# Side-chain changes in a minibinder against a Bacillaceae glycosyltransferase

The site on this Bacillaceae glycosyltransferase poses a problem of mixed chemistry. Leucines and isoleucines offer nonpolar surface, but among them lie amides, charges and exposed backbone, which are costly to bury without a partner. A binder, here a 76-residue minibinder, has to accommodate both.

Target sequence: MNTASSAWSVLITGGSLGVGAIEDLIRKIGMETKIHFYVLCGKNANLYQKLQQLQRDNITPLKYITCREKMNKLYDQIDAMVTKPGGVTISESLFKRKPIFIYHVLPGQEEINLQQLKKLGVIFHLNKWKDEKNTIEEQLHSFFQNKNQLQEYQDRITEYHRQLITKEPSQIIKELITKG

Starting binder: MTFKERAKKYFESLGAEVEQEGDTIKAYFPNKPFNVPFSEDELSKEYPLLTYKAYLLPDGTSVIELKFKGDEPLTV

Predicted starting complex, target first:
Amino acid sequence: MNTASSAWSVLITGGSLGVGAIEDLIRKIGMETKIHFYVLCGKNANLYQKLQQLQRDNITPLKYITCREKMNKLYDQIDAMVTKPGGVTISESLFKRKPIFIYHVLPGQEEINLQQLKKLGVIFHLNKWKDEKNTIEEQLHSFFQNKNQLQEYQDRITEYHRQLITKEPSQIIKELITKG
Amino acid sequence: MTFKERAKKYFESLGAEVEQEGDTIKAYFPNKPFNVPFSEDELSKEYPLLTYKAYLLPDGTSVIELKFKGDEPLTV
């Protein structure tokens, strides 16, 4: 049976450089075709080539995308993100109301941001993906199949947006400069 | 008013509690995240004497930390 049309699409990112734990994460993804993974490789041509050589039907590597319009279209087409917490990526995913699953956290400000967003209920952590087989797809699939959890997420992300300081920090500072 | 005095008044008008330490102004916004919860230094290409960070504290406070040198922000 051909399952070329996956039920869900997930975007994997590693931040602007596209390095680090992404290769380890990809090696833990099984051969199932229910979830199609798009991997934003950034400027890491070696990662892109390695993923192409795997010839996995459920994994599509993507080169660096600099065009904001193309990134917006990509976000609109996916059902969830798997990422390490970078400010811009997180903010764009929250704006697009895309569930975010964190696979790697650096100590310091990233950890603090993650803890706050988790407290608000608007991001998730990929648990034990290094230690256990099939946990990545199991967690994602369980989330997609759980209508109550999905509704709770939508309620939490709606409340998050209601409570935001709506202007970006750079906009606030530009207004200060020009209004002075 | 100096730029630092204008900055303090402006941040306060947005609901911030403001501290100033030398060239650094910190604006604390309790209990409200920014729509970009972490950012920095996007303006230095245009205003080279000005840098900033935006981030969250562990208690949920949003912070803008603004540092600039000189008396007025200048463009390049």

All structures and outcomes here are computed rather than measured, and real binding may differ. Each round is built on and compared with the reference, the best design up to that point. Changed residues always belong to the binder.

## Round 1: Phe3→Tyr

Phe3, in the first helix, rests against target Leu176 and Ile177. With tyrosine there, the design underperforms in silico. The model cannot place it reliably, perhaps because the added hydroxyl suits these nonpolar neighbours poorly.

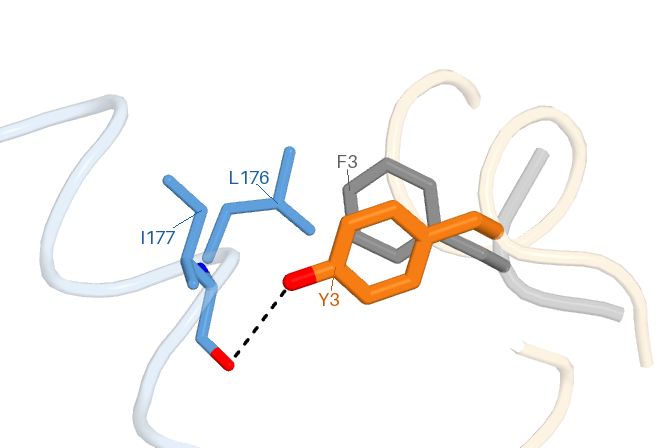
Phe3→Tyr beside Leu176 and Ile177, with the old side chain gray, the new one orange and target residues blue. These views use one predicted model apiece and draw its polar contacts as dashes; the text follows the consensus of the predictions, so the two can differ.

## Round 2: Glu46→His and Leu56→Ile

Loop residue Glu46 forms a salt bridge with target Lys174. Leu56, in the third strand, touches target Asn113 and Gln116 and has a backbone hydrogen bond to Gln109. The pair brings a predicted loss. No dependable complex emerges, and either the missing negative charge or isoleucine's branching near the backbone could be responsible.

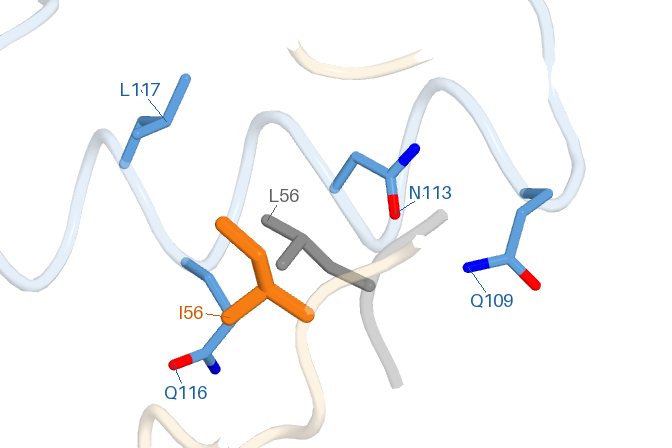
Leu56→Ile with target Gln109, Asn113, Gln116 and Leu117.

## Round 3: Leu43→Tyr and Tyr55→Thr

Leu43, in a loop, meets target Ser170, Ile173 and Lys174, while Tyr55 in the third strand lies on target Gln109. This variant is less likely to bind, by the model. Its placement is uncertain; tyrosine may crowd the first spot, or threonine may cover too little of the second.

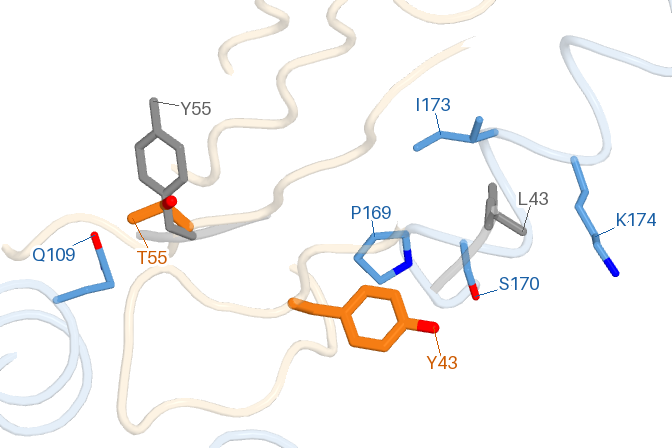
Leu43→Tyr and Tyr55→Thr overlaid on the reference pose, near target Gln109, Ser170, Ile173 and Lys174.

## Round 4: Ala7→Gln

Ala7 points from the first helix toward target Leu176. The modelled interaction gets weaker, with no well-defined arrangement of the chains. A long polar side chain probably fits badly where a methyl group meets leucine.

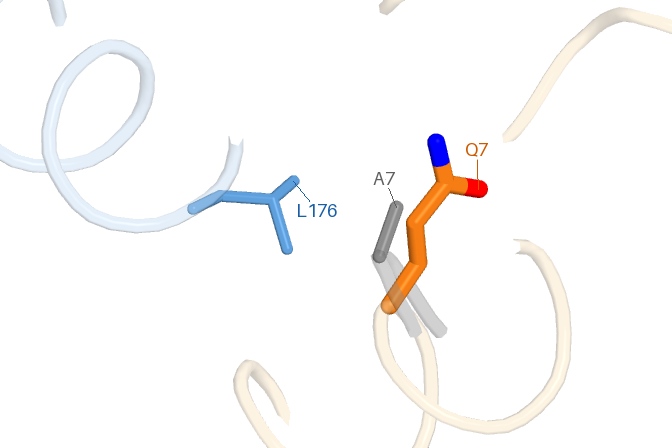
Ala7→Gln next to target Leu176.

## Round 5: Pro58→Ala

Loop residue Pro58 hydrogen bonds through its backbone to target Gln116. The alanine variant is expected to be a weaker binder and is not docked convincingly. Alanine could make the same bond, so proline's contribution may be the rigidity that positions it.

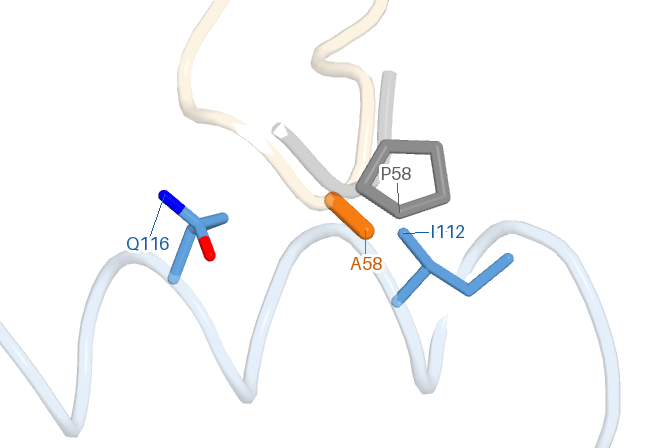
Pro58→Ala with target Ile112 and Gln116.

## Round 6: Phe34→Lys

Phe34 extends from a loop onto target Ile165 and Pro169. The result is a predicted loss, without a trustworthy pose. Replacing a broad ring with a flexible, charged chain likely sacrifices nonpolar packing.

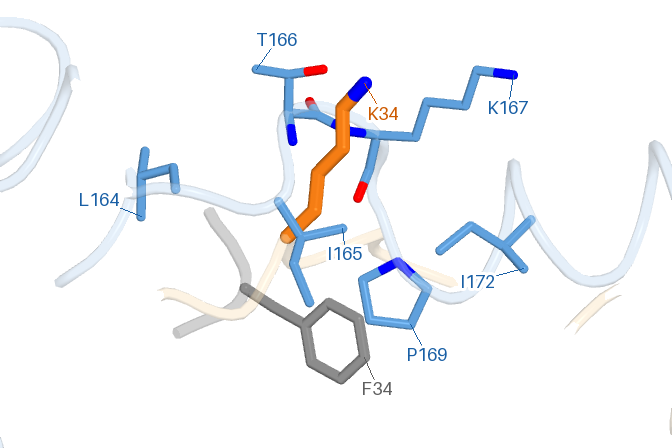
Phe34→Lys overlaid on the reference pose, near target Leu164, Ile165, Pro169 and Ile172.

## Round 7: Arg6→Ile and Tyr55→Lys

Arg6, in the first helix, reaches the target's terminal Gly180, and Tyr55 lies on target Gln109. Together the changes underperform in silico. The binding geometry is unresolved, and the loss of arginine's reach cannot be separated from that of the ring. The starting design remains the reference.

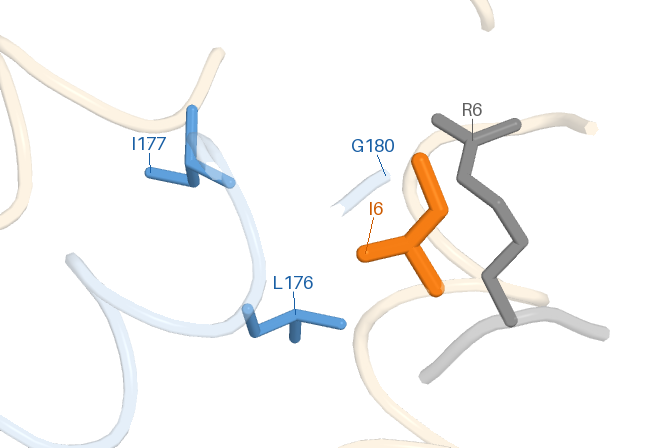
Arg6→Ile overlaid on the reference pose, near target Leu176, Ile177 and Gly180.

## Round 8: Tyr47→Met and Leu56→Phe

Loop residue Tyr47 touches target Ile177, and Leu56 sits against target Gln109, Asn113 and Gln116. The variant outperforms the reference in silico, and both changes are carried forward.

Met47 reaches target Ile173 as well as Ile177. Phe56 keeps leucine's contacts, extends to Leu117 and adds a backbone hydrogen bond to Asn113. Binder Arg6 now bonds to the backbone of target Leu176 and Ile177, while Phe3 and Phe11 leave Leu176 and Tyr10 loses its hydrogen bond to Glu175. Wider nonpolar coverage may explain the improvement, though neither change can claim it alone.

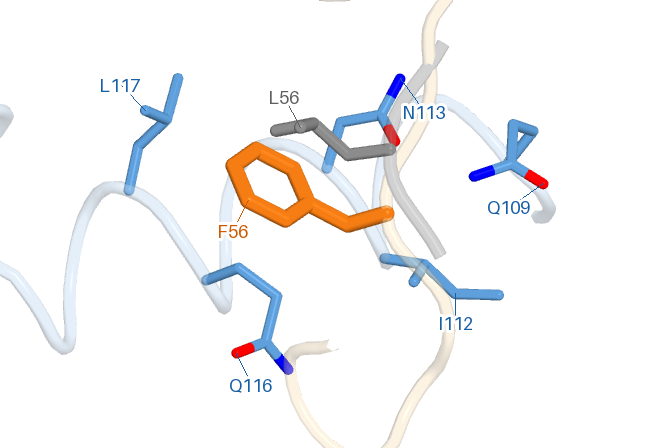
Leu56→Phe with target Gln109, Ile112, Asn113, Gln116 and Leu117.

## Round 9: Pro33→Ser and Leu49→Ile

Both positions are in loops, with Pro33 against target Tyr160 and Gln163, and Leu49 against target Ile173. Predicted binding is essentially unchanged, and the reference stands. Ser33 retains only Tyr160, Ile49 still meets Ile173, and binder Asn35 gains contact with target Ser91. These small shifts seem to matter little or to cancel.

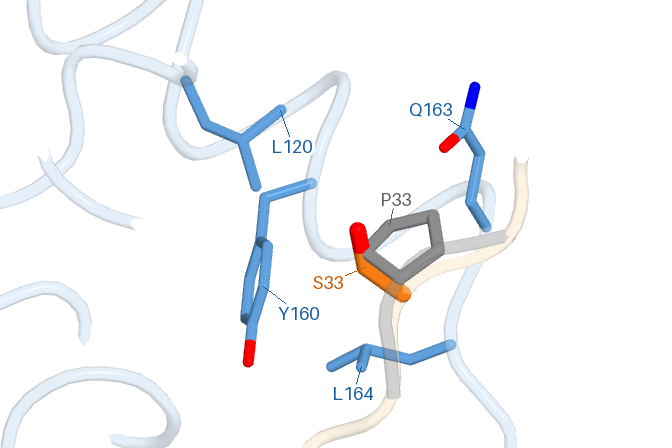
Pro33→Ser with target Leu120, Tyr160, Gln163 and Leu164.

## Round 10: Phe38→Lys

Loop residue Phe38 lies over target Gly86 and Gly87. Lysine gives a large predicted gain and enters the reference.

Lys38 forms a salt bridge with target Glu168. Elsewhere, binder Phe3 returns to Leu176, Val36 touches Ser91, and the Asn35 backbone bonds to Tyr160. Glycines offer a ring little to grip, so pairing with a nearby acid is plausibly a better use of this position. Unlike position 34, it appears to suit a positive charge.

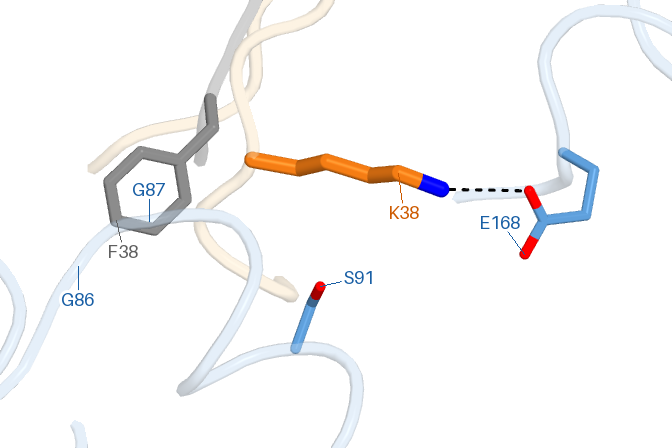
Phe38→Lys with target Gly86, Gly87, Ser91 and Glu168.

## Round 11: Tyr55→Phe and Gly60→Thr

Tyr55 still lies on target Gln109, and Gly60, in the fourth strand, only grazes target Gln116. The modelled interaction gets much weaker, and no reliable pose is found. The tyrosine hydroxyl may matter, or position 60 may lack room for a side chain.

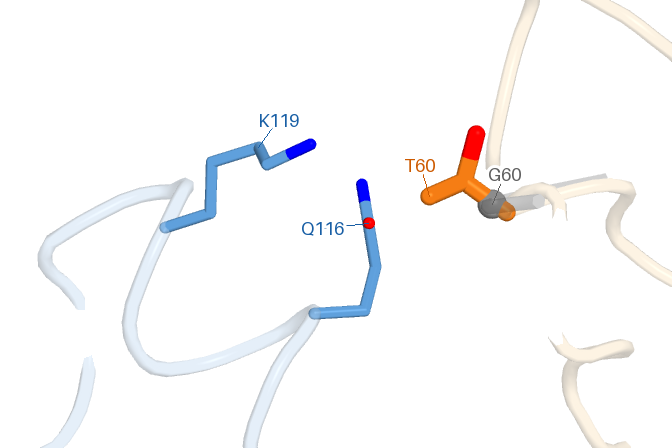
Gly60→Thr overlaid on the reference pose, near target Gln116 and Lys119.

## Round 12: Arg6→Leu and Leu66→Met

Arg6 touches target Leu176 and Gly180 and hydrogen bonds to the Leu176 backbone. Leu66, in the fourth strand, brushes target Ile172. The variant is far less likely to bind, by the model.

The binder shifts on the target. Leu6 settles against Ile172, Ile173 and Leu176, and Met66 has no consistent partner. Binder Tyr10 moves from target Glu175 to Lys167 and Pro169, Leu14 meets Ile165, and Phe3 and Ala7 leave Leu176. Arginine may help hold the helix in register, a role that new nonpolar contacts would not replace, although Met66 could also contribute.

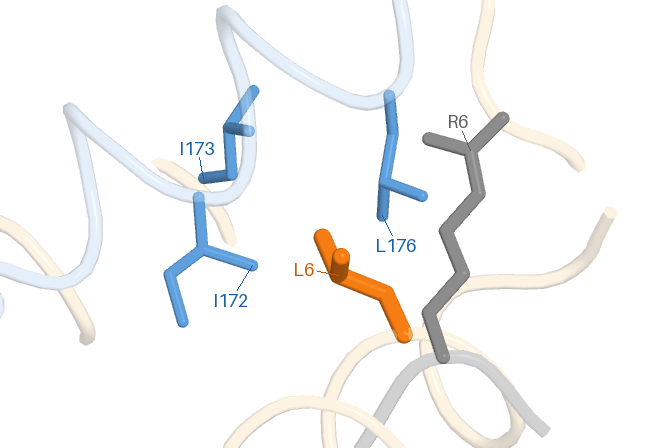
Arg6→Leu with target Ile172, Ile173 and Leu176, the old binder overlaid on the new pose.

## Round 13: Phe56→Ile

Phe56 covers target Asn113, Gln116 and Leu117, with backbone hydrogen bonds to Gln109 and Asn113. This single change causes a large predicted loss and leaves the docking uncertain. Hydrophobicity alone seems insufficient: isoleucine has less reach, and its branching may disturb the backbone bonds, in keeping with round 2.

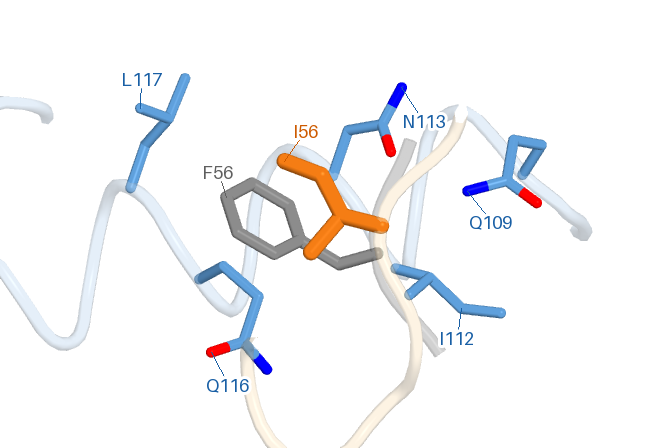
Phe56→Ile with target Gln109, Ile112, Asn113, Gln116 and Leu117.

## Round 14: Pro33→Ser and Asn35→Val

Pro33 now makes only glancing contact with target Leu120, and Asn35, in the same loop, bonds through its backbone to target Tyr160. The variant is expected to be a stronger binder and becomes the reference.

Ser33 touches target Ile165, which binder Lys32 leaves, and Val35 preserves the Tyr160 bond. Binder Phe34 gains a backbone-to-backbone hydrogen bond with Gln163, Val36 reaches Phe95, and Leu50 meets Ile173. Valine favors an extended backbone and may help align this loop with the target's. Ser33 brought no net benefit in round 9, but its companion and background differed, so the credit stays with the pair.

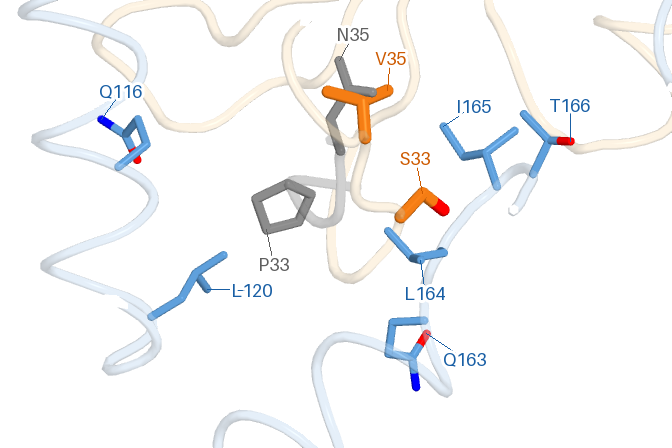
Pro33→Ser and Asn35→Val near target Leu120, Gln163, Leu164 and Ile165.

## Round 15: Tyr52→Thr and Gly60→Tyr

Tyr52, in the third strand, covers target Pro169 and Ile172, while Gly60 is at the edge of target Gln116. The design underperforms by a wide margin in silico, with no credible complex. Threonine may leave a nonpolar patch uncovered, and tyrosine may be too bulky at position 60.

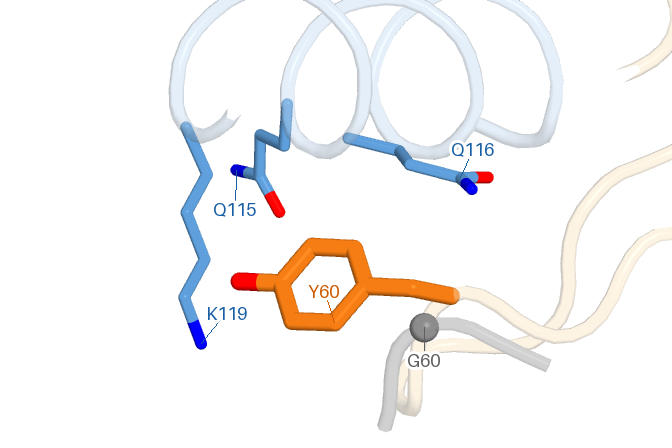
Gly60→Tyr with target Gln115, Gln116 and Lys119.

## Round 16: Phe3→Pro and Gly60→Glu

Phe3 and Gly60 lightly touch target Leu176 and Gln116, respectively. A large predicted loss follows, and the binder's position is undetermined. Proline could alter the start of the helix. However, every replacement of Gly60 accompanies a steep decline, suggesting that its small size or backbone freedom matters, though it is never changed alone.

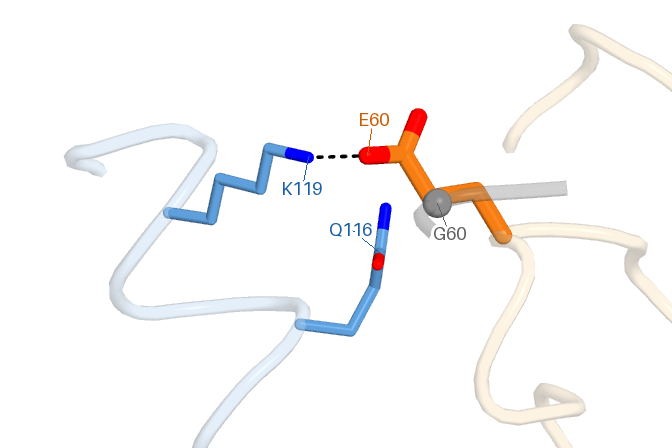
Gly60→Glu with target Gln116 and Lys119.

## Round 17: Tyr10→Lys and Phe34→Tyr

Tyr10, in the first helix, lies against target Glu175. Phe34 contacts target Leu120, Tyr160 and Gln163, and pairs its backbone with those of Gln163 and Ile165. The modelled interaction stays about level, so neither change is kept.

Lys10 forms a salt bridge with Glu175 and touches Leu176, while Tyr34 preserves phenylalanine's contacts. Binder Leu66 gains Ile173, but Arg6 loses packing against Leu176 and Tyr52 against Ile172. These exchanges may offset one another; a new salt bridge does not guarantee improvement.

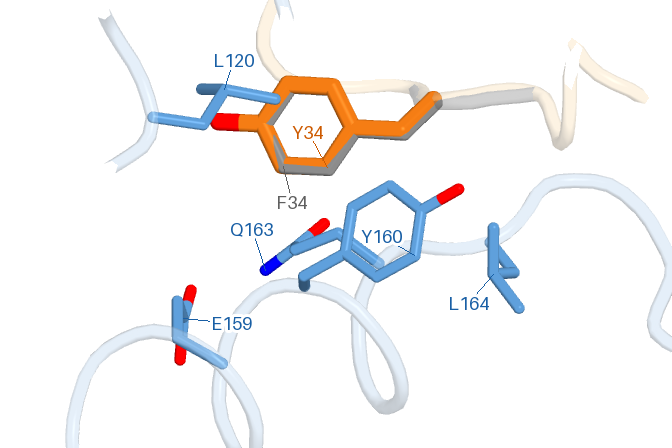
Phe34→Tyr with target Leu120, Glu159, Tyr160, Gln163 and Leu164.

## The resulting design

The best design is that of round 14, carrying Pro33→Ser, Asn35→Val, Phe38→Lys, Tyr47→Met and Leu56→Phe. It far outperforms the starting binder in silico, and its interface is predicted with confidence.

Final binder: MTFKERAKKYFESLGAEVEQEGDTIKAYFPNKSFVVPKSEDELSKEMPLLTYKAYFLPDGTSVIELKFKGDEPLTV

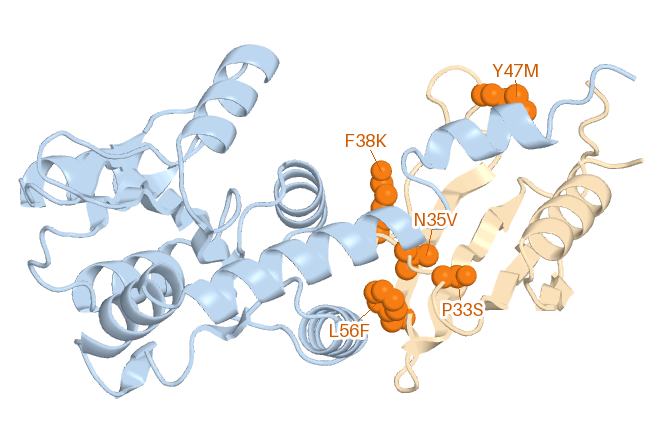
The final complex, with the target pale blue, the binder pale orange and side chains that differ from the start as orange spheres.

## What this target asks of a binder

The predictions favor backbone hydrogen bonds flanked by well-fitted nonpolar side chains. In one region, binder Phe56 and Pro58 bond to target Gln109, Asn113 and Gln116, with the ring reaching Leu117. In another, binder positions 34 and 35 bond to target Tyr160, Gln163 and Ile165, with an aromatic ring preferred at 34. Binder Ala7, Phe11, Leu43, Leu50 and Tyr52 cover the target helix from Pro169 to Leu176.

Lysine is favored over phenylalanine at binder position 38, although its salt bridge to target Glu168 is not among the final model's contacts. The single changes argue against tyrosine at 3, glutamine at 7, lysine at 34, isoleucine at 56 and alanine at 58. On the less direct evidence of paired changes, the predictions also favor keeping Arg6, Tyr55 and Gly60.